Editing a minibinder against a bacterial DUF2383 domain-containing protein

The binder covers a mostly helical surface on a bacterial DUF2383 domain-containing protein. A phenylalanine and several leucines form a nonpolar patch there, bordered by glutamates and threonines, with basic residues at one end. All structures and binding outcomes here are computed, not measured.

Target sequence: MRFDQTRDILQHQVADYHRSLSRLYRDCTLQNASPRNRLMLDYLSDHESKLAQAIDEFMAEAPHEALDYWFKRIERPFPVADPALLDKASLTDLDRLTGAAVQFKSDLIAFYDHLLLQCDSETTTTLFQTLRDQEDKALKRLIRHAQGLADL

Starting 72-residue binder: MTRRQRIVRDSLKRAFSILDAIGENGDSEPLQTLRVKALLLLFFASDDDFDDEFEDVVDDFFDAFEDYLENN

The two are predicted to dock like this:
């Protein structure tokens, strides 16, 4: 099912993606991950859970007109939180785990970039540009966090 | 949370409340844009996100907020 309204994209695609990622990272922790990778998985799971909550809180308070915007053509499918990207090696190889997390964030950023190329509303542009920029910043932070863990 | 982070969060919350009250008397796209930005900065900022880049974004928001109040 494709969603073309901002409300549906945020509620049924973006928030669900973050919740699914949080669950995937948590499930990996339960599968005998190394102590170092468990620290990274806990960081990632908590991070994604907080982003899902932030979407929910935003939607509860946002002006309904901002949520009612309709995109005319969304030709890029929304990314999938694919469990296959968190393979067995991700349980013990920090670089492998970090690479998967970078891929998941990069996929969401690319989706936001696609929306922004088509957007003709100042409010909608501000909404998705801000979300995109926050994801990009979070991407850089998770890389730094992984580098800190690698030095242990 | 640091005192600085608390002050910024409280300022964003206050700005949103003012913008929301203005919206009760008539909405516009510039007003909707400011309300959206204030909420996103408020809800998506974590302790790890309070760095110089974030503070620049907050400063830009308050510049736009003050310009709106002066011209409306």
């Amino acid at each position: 099912m494709r969603f073309d309204q901002t409300r549906d994209i945020l509620q049924h695609q973006v928030a669900d993606y973050h919740r699914s990622l949080s669950r995937l990272y948590r499930d990996c922790t339960l599968q005998n991950a190394s102590p170092r990778n468990r620290l990274m998985l806990d960081y990632l799971s908590d991070h994604e859970s907080k982003l899902a909550q932030a979407i929910d809180e935003f939607m509860a308070e946002a002006p309904h007109e901002a949520l009612d915007y309709w995109f005319k053509r969304i030709e890029r499918p929304f990314p999938v939180a694919d469990p296959a990207l968190l393979d067995k090696a991700s349980l013990t190889d920090l670089d492998r785990l970090t690479g998967a997390a970078v891929q998941f964030k990069s996929d969401l950023i690319a989706f936001y970039d696609h929306l922004l190329l088509q957007c003709d509303s100042e409010t909608t542009t501000t909404l998705f540009q801000t979300l995109r920029d926050q994801e990009d910043k979070a991407l850089k932070r998770l890389i730094r966090h992984a580098q800190g863990l690698a030095d242990l | 949370m640091t005192r600085r982070q608390r002050i910024v969060r409280d300022s964003l919350k206050r700005a949103f409340s003012i913008l929301d009250a203005i919206g009760e008397n008539g909405d516009s796209e510039p007003l909707q844009t400011l309300r959206v930005k204030a909420l996103l900065l408020l809800f998506f900022a974590s302790d790890d996100d309070f760095d110089d880049e974030f503070e620049d974004v907050v400063d830009d928001f308050f510049d736009a907020f003050e310009d709106y109040l002066e011209n409306n």

The binder lays its second helix across target F58, L127 and L131, and the following loop reaches target K137 and R141. Each variant edits the working design, the best so far. Edited residues are always the binder's, and the partners they touch are the target's.

The first variant makes Q32R, T33S, K37E and F43E in helix 2. Originally Q32 touches E65, T33 and K37 hydrogen-bond to T123 and T130 respectively, and F43 covers A54, E57, F58 and E61. Predicted affinity falls sharply. Those hydrogen bonds disappear, and E43 puts negative charge beside E57 and E61, a likely source of repulsion.

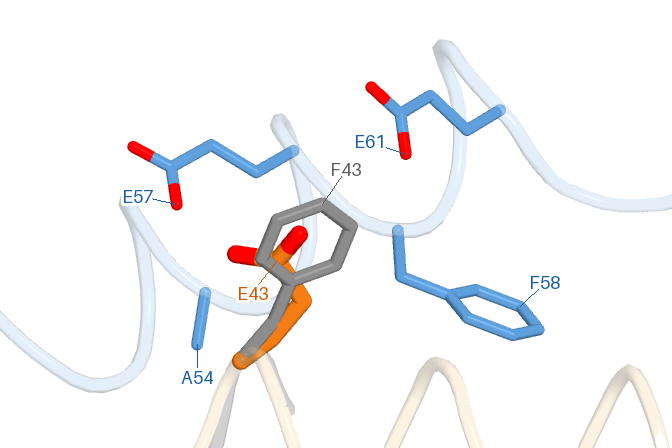
F43E beside target A54, E57, F58 and E61, with the old side chain gray, the new one orange and target residues blue. Throughout, dashed lines are the polar contacts of just the one model drawn; some don't hold up in repeat predictions, and the text doesn't count them.

Next come V36T, L40I, F44I and D51Y. V36 and L40 share F58 and L127, F44 touches L51, A54, I55, L131 and Q134, and D51 pairs with K137 and R141. This is a much poorer predicted binder. T36 loses P63 and L127, I44 keeps only Q134, and both salt bridges vanish, so packing and charge may each contribute.

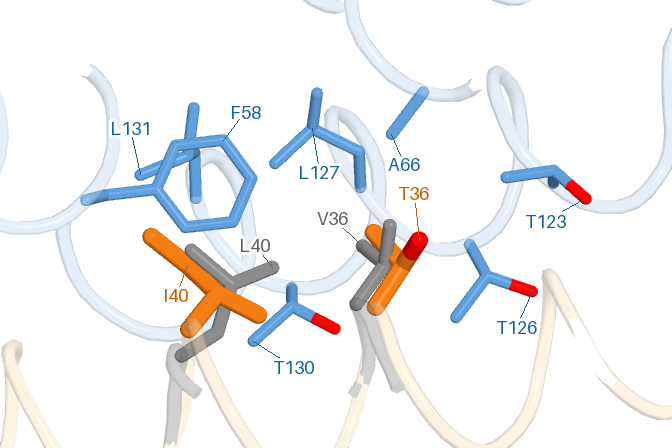
L40I and V36T around target F58, L127 and T130.

D27K, L40Y and D51E change a loop acid near E65, the central leucine on F58, and the partner of K137 and R141. The variant is predicted to bind far more weakly. It has no reliable placement, perhaps because tyrosine is too bulky for the leucine's site.

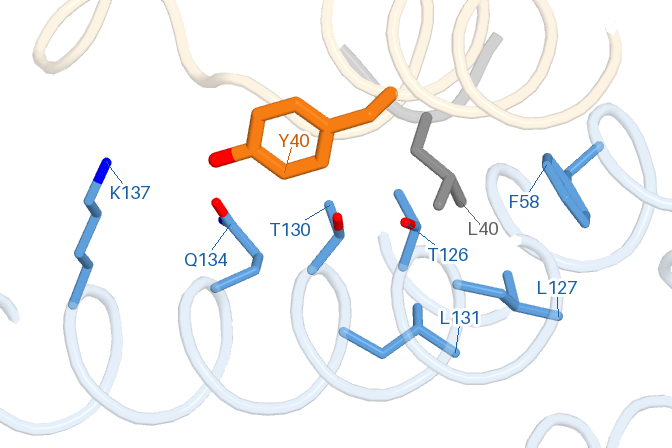
L40Y among target F58, L127, T130 and L131.

Q32N, F44L and D49S alter the contact with E65, the ring reaching L51 and L131, and a loop salt bridge to R141. Predicted affinity rises, and this becomes the working design. N32 and S49 only graze the target, L44 rests on Q134 alone, and binder E53 now meets K137. The thinner contacts at the edited positions do not explain the gain.

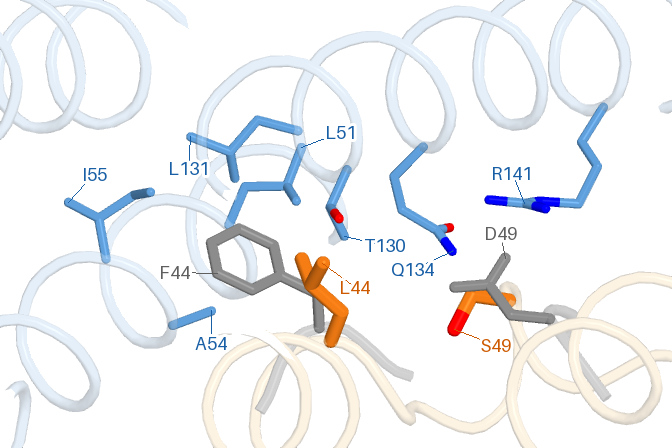
F44L and D49S near target L51, L131, Q134 and R141.

F16K, L40G and D48F follow. F16 in helix 1 skims E61, L40 sits against F58, L127 and T130, and the D48 backbone bonds to R141. The set is computed to be strongly unfavorable. K16 gains a salt bridge to E61, but F48 finds no steady partner and glycine probably leaves a central cavity.

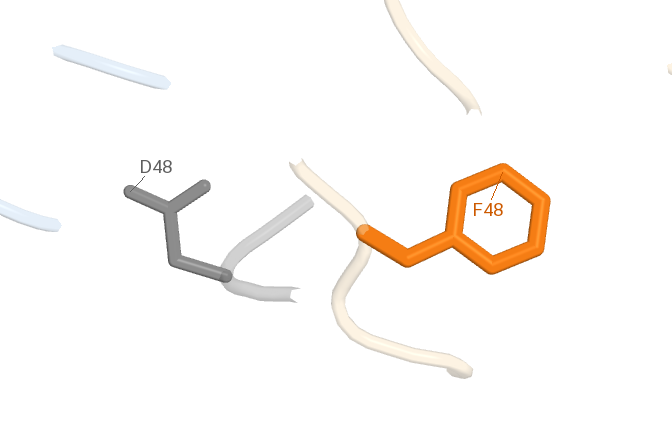
D48F, with the old binder laid onto the new pose and no target residue close enough to draw.

D27E, V36I and E53R involve the acid near E65, the valine among F58, P63, T123 and L127, and a helix 3 contact with K137. Predicted affinity is lower. I36 adds A66, possibly crowding the site, while R53 hardly reaches K137, consistent with positive charges repelling.

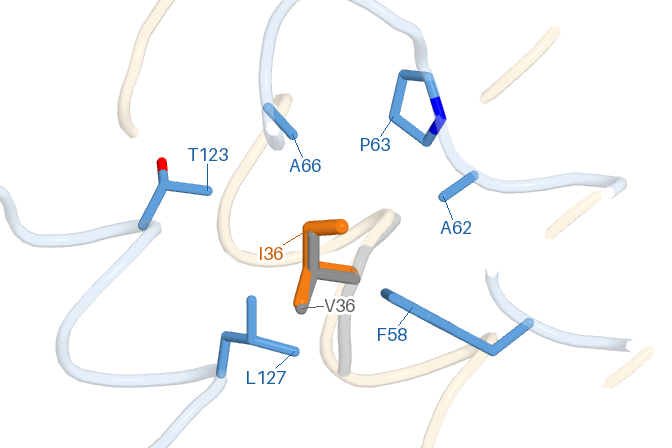
V36I among target F58, P63, A66 and L127.

Another variant combines N32D, R35M, V36I and F54M. Beforehand, N32 brushes E65, R35 lies on P63, V36 contacts F58, and F54 in helix 3 meets Q134. Predicted affinity falls steeply. I36 again reaches A66, but M35 and M54 make only faint contact, suggesting a loosened rim.

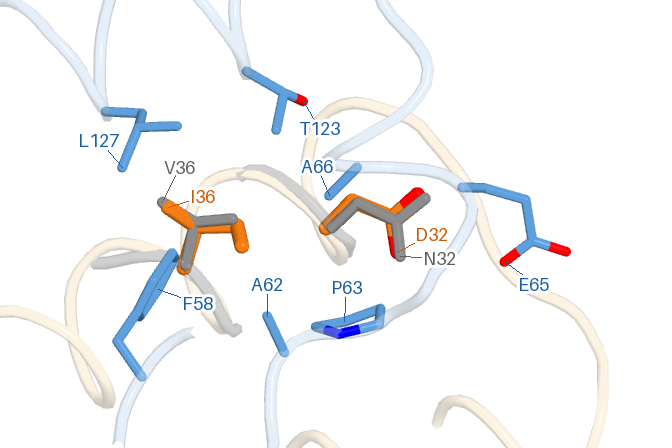
V36I and N32D near target P63, E65, A66 and T123.

L40Y, L41M, D48G and S49G replace the central leucine, its neighbor skirting T130, and two loop residues by R141. The result is a far poorer predicted binder, with no dependable bound arrangement. Tyrosine's bulk is again a suspect, though paired glycines could also slacken the loop.

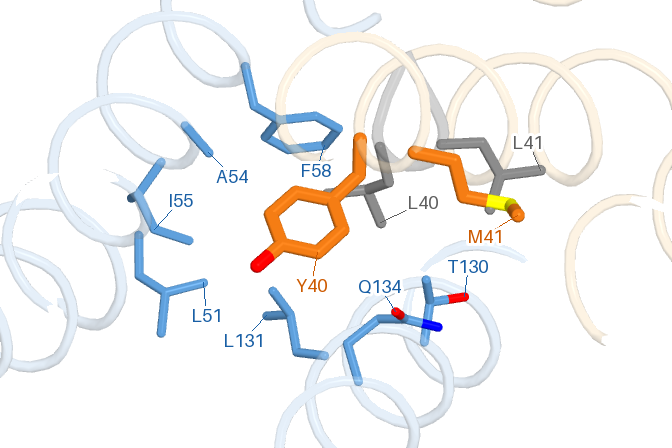
L40Y and L41M near target F58, T130, L131 and Q134.

E29N, K37E, F43H and F54W come together. E29, early in helix 2, bonds to S121 and the E122 backbone, and K37 bonds to T130. F43 covers A54, E57 and F58, while F54 touches Q134. The variant is predicted to bind more weakly. H43 trades F58 packing for a hydrogen bond to E57, which may not offset the bonds lost at positions 29 and 37.

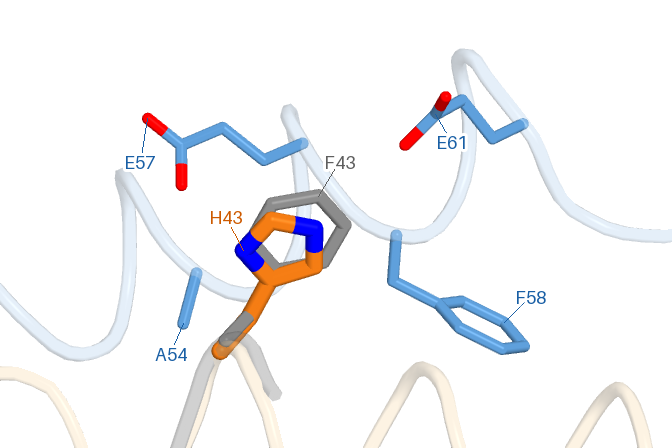
F43H beside target A54, E57, F58 and E61.

E29T, L39F and S49M edit the S121 partner, the leucine on F58, E61 and A62, and a serine near R141. Predicted affinity is much lower. T29 bonds to E65 instead, F39 loses A62, and M49 reaches A138. Giving up the hydrogen bonds around target S121 to T123 is one plausible cost.

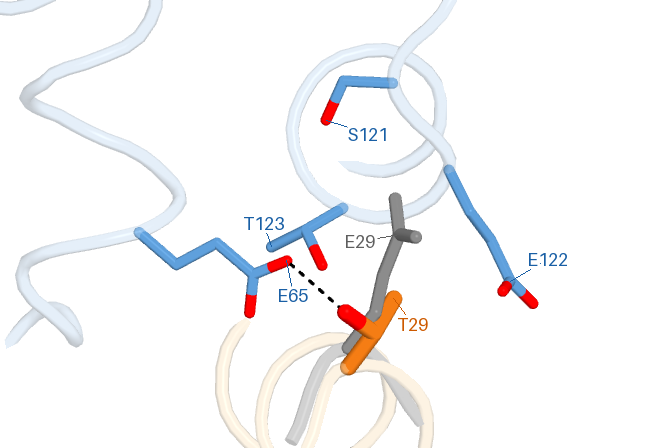
E29T with target E65, S121, E122 and T123.

With E29V, K37F, L39F and F54M, the affected contacts are hydrogen bonds to S121 and T130 and packing against F58 and Q134. The combination is computed to be highly unfavorable. Its position on the target is uncertain, but neither valine nor phenylalanine can supply those side-chain bonds.

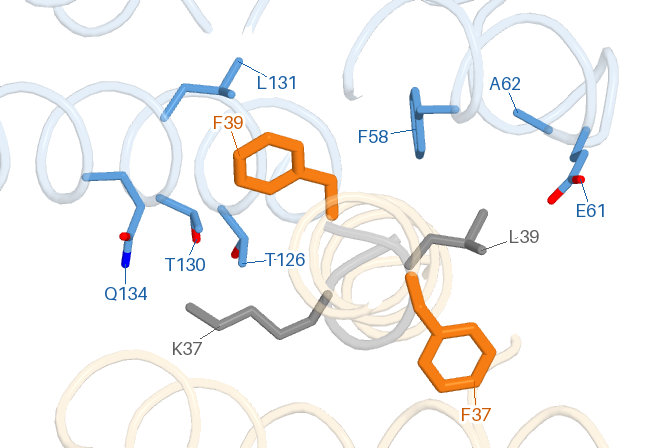
L39F and K37F near target F58, E61, T126 and T130.

E29D, L41F and F54M change the glutamate at S121, the leucine grazing T130, and the ring on Q134. Predicted affinity drops a long way. D29 keeps only its backbone bond to T123, suggesting that charge cannot replace reach. F41 settles against T130, while binder K37 loses its bond there.

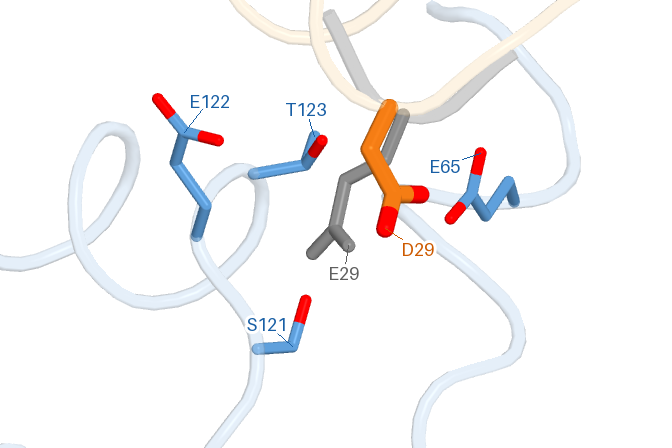
E29D beside target S121, E122 and T123.

F16N, N32W, V36D and K37L replace two light contacts near E61 and E65, the valine on F58 and L127, and the lysine bonded to T130. This variant is predicted to bind much more weakly. No trustworthy complex emerges, and burying aspartate in the nonpolar patch is a likely penalty.

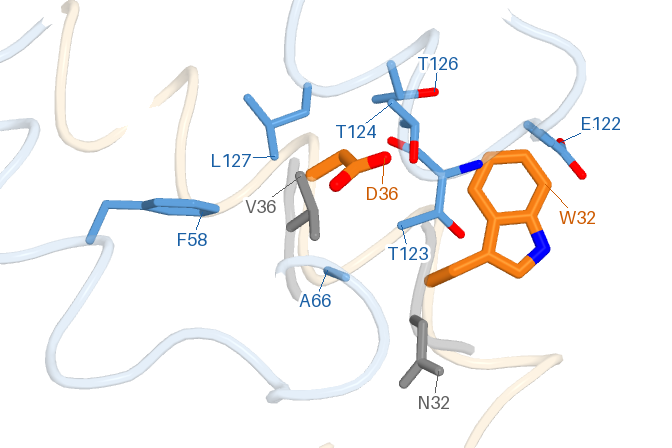
V36D and N32W, laid onto the earlier design's pose, near target F58, T123 and L127.

L39W, D51S and E53A act on the leucine against F58, E61 and A62 and on acids near R141 and K137. Predicted affinity is far lower. The binding geometry is unresolved, though tryptophan may simply be too large here.

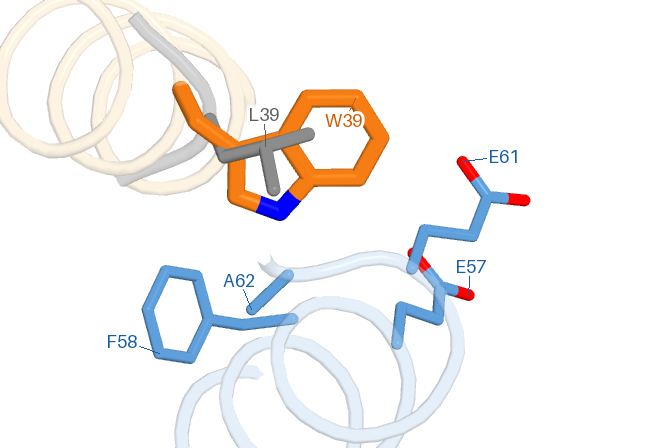
L39W beside target E57, F58, E61 and A62.

F16R, L39H, L40H and F43I change the ring skimming E61 and three helix 2 residues that all contact F58. The set is computed to be very unfavorable, and the binder cannot be placed with confidence. Two polar histidines probably suit the nonpolar patch poorly.

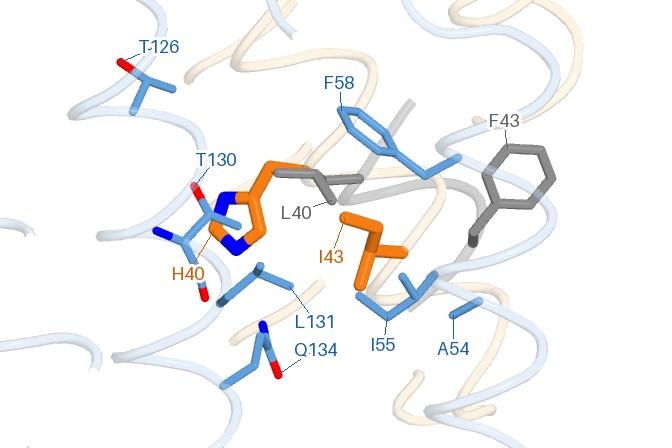
L40H and F43I, laid onto the earlier design's pose, near target A54, F58, T130 and L131.

K13A, G23A, T33A and F43L are next. K13 and G23 in helix 1 have no steady target contact, T33 bonds to T123, and F43 lies on A54, E57 and F58. This is a better predicted binder and becomes the working design. A33 still touches E122 and T126, L43 keeps the ring's partners, and binder E29 gains a bond to the T123 side chain. Alanines may stabilize the helices, but no edit is tested alone.

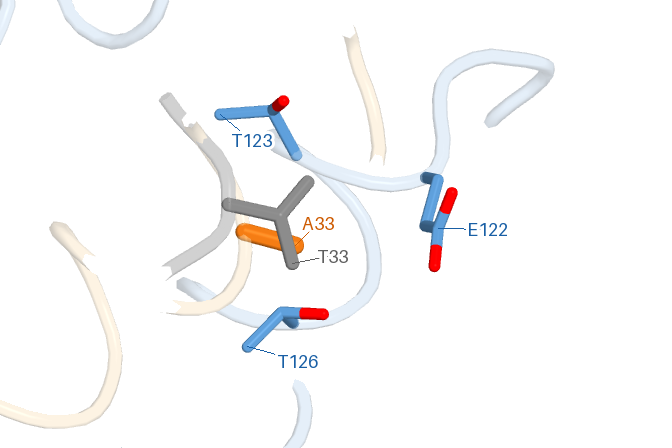
T33A beside target E122, T123 and T126.

N32D, A33N, V36I and D48T follow. N32 rests on T123, A33 on E122 and T126, and V36 on F58, P63 and L127, while D48 now bonds to H47. Predicted affinity falls a great deal. D32 brings negative charge near E65, I36 reaches A66, and T48 loses H47. N33 bonds to T123, possibly displacing binder E29, which gives up bonds to S121 and T123.

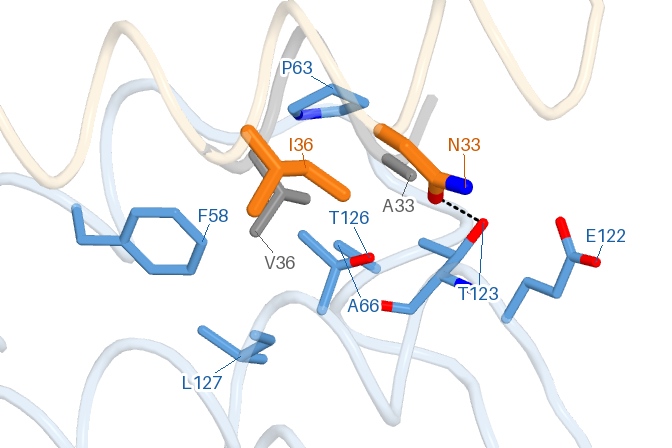
V36I and A33N among target F58, A66, T123 and T126.

E29Y, P30Q, S49F and E53A replace the glutamate bonded to S121 and T123, a proline on E122, the serine whose backbone bonds to R141, and an acid brushing K137. The variant is a poorer predicted binder. F49 gains H47 and L51, and A53 meets K137, but Q30 scarcely reaches E122. Y29 lies against E65 without the glutamate's side-chain bonds, a loss that may outweigh the added packing.

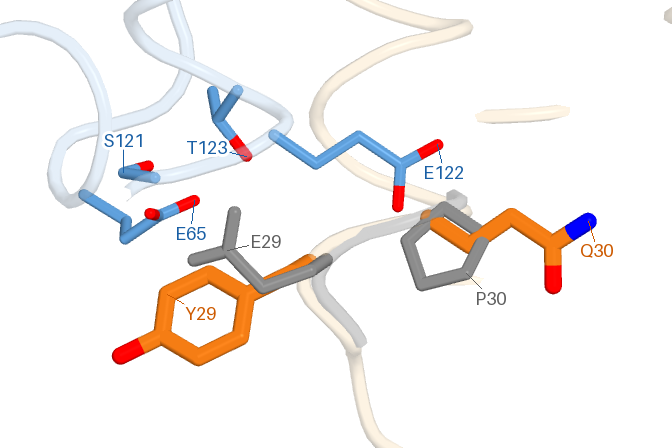
E29Y and P30Q near target E65, S121, E122 and T123.

F16S, R35N, D48E and E53Q alter a light contact with E61, packing against P63, the bond to H47, and a light contact with K137. Predicted affinity is much lower. With no reliable model of the complex, contacts cannot explain why.

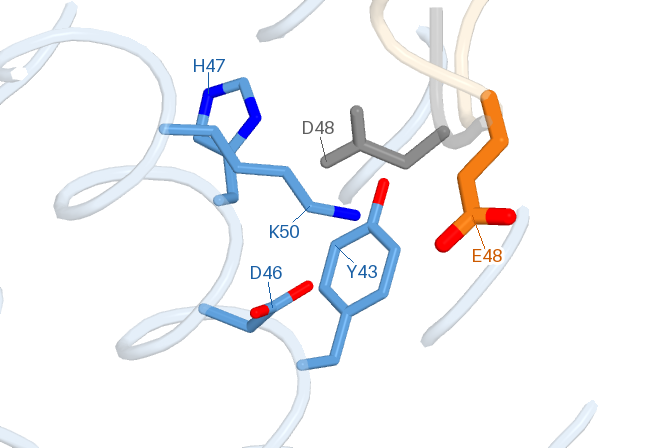
D48E, laid onto the earlier design's pose, near target Y43, D46, H47 and K50.

The best design overall carries Q32N, F44L and D49S together with K13A, G23A, T33A and F43L. It is predicted to bind more tightly than the starting binder, and its interface is modelled with confidence.

Final binder: MTRRQRIVRDSLARAFSILDAIAENGDSEPLNALRVKALLLLLLASDDSFDDEFEDVVDDFFDAFEDYLENN

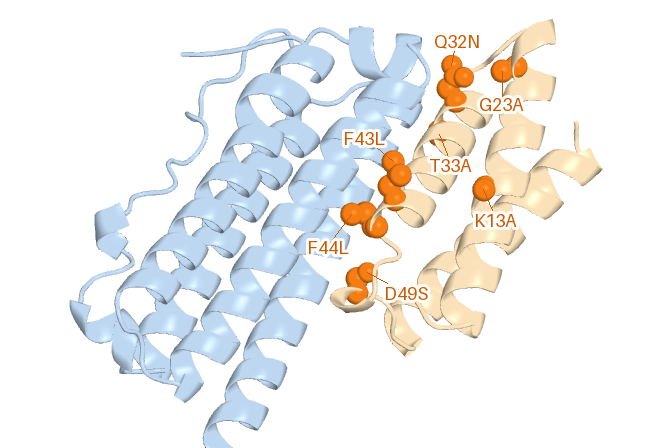
The final complex, with the target pale blue, the binder pale orange and the side chains that differ from the start as orange spheres.

Against this target, the predictions favor a helix with medium-sized aliphatic side chains. Binder V36, L39, L40 and L43 surround target F58, with V36 and L40 also reaching L127, and binder L44 continues the row at Q134. They also favor polar side chains with enough reach on its flanks: binder E29 bonding to target S121 through T123, and binder K37 bonding to T130. Nearby, a neutral asparagine at position 32 and a small alanine at 33 are sufficient. In the loop, binder D48 bonds to target H47, while D51 and the S49 backbone hold target R141.

The predictions disfavor aromatic rings at binder positions 39 and 40, glycine at 40, a larger or polar residue at 36, replacement of E29 or K37, and new acids facing target E57, E61 or E65. Because every variant combines several edits, these preferences are inferred from patterns across variants.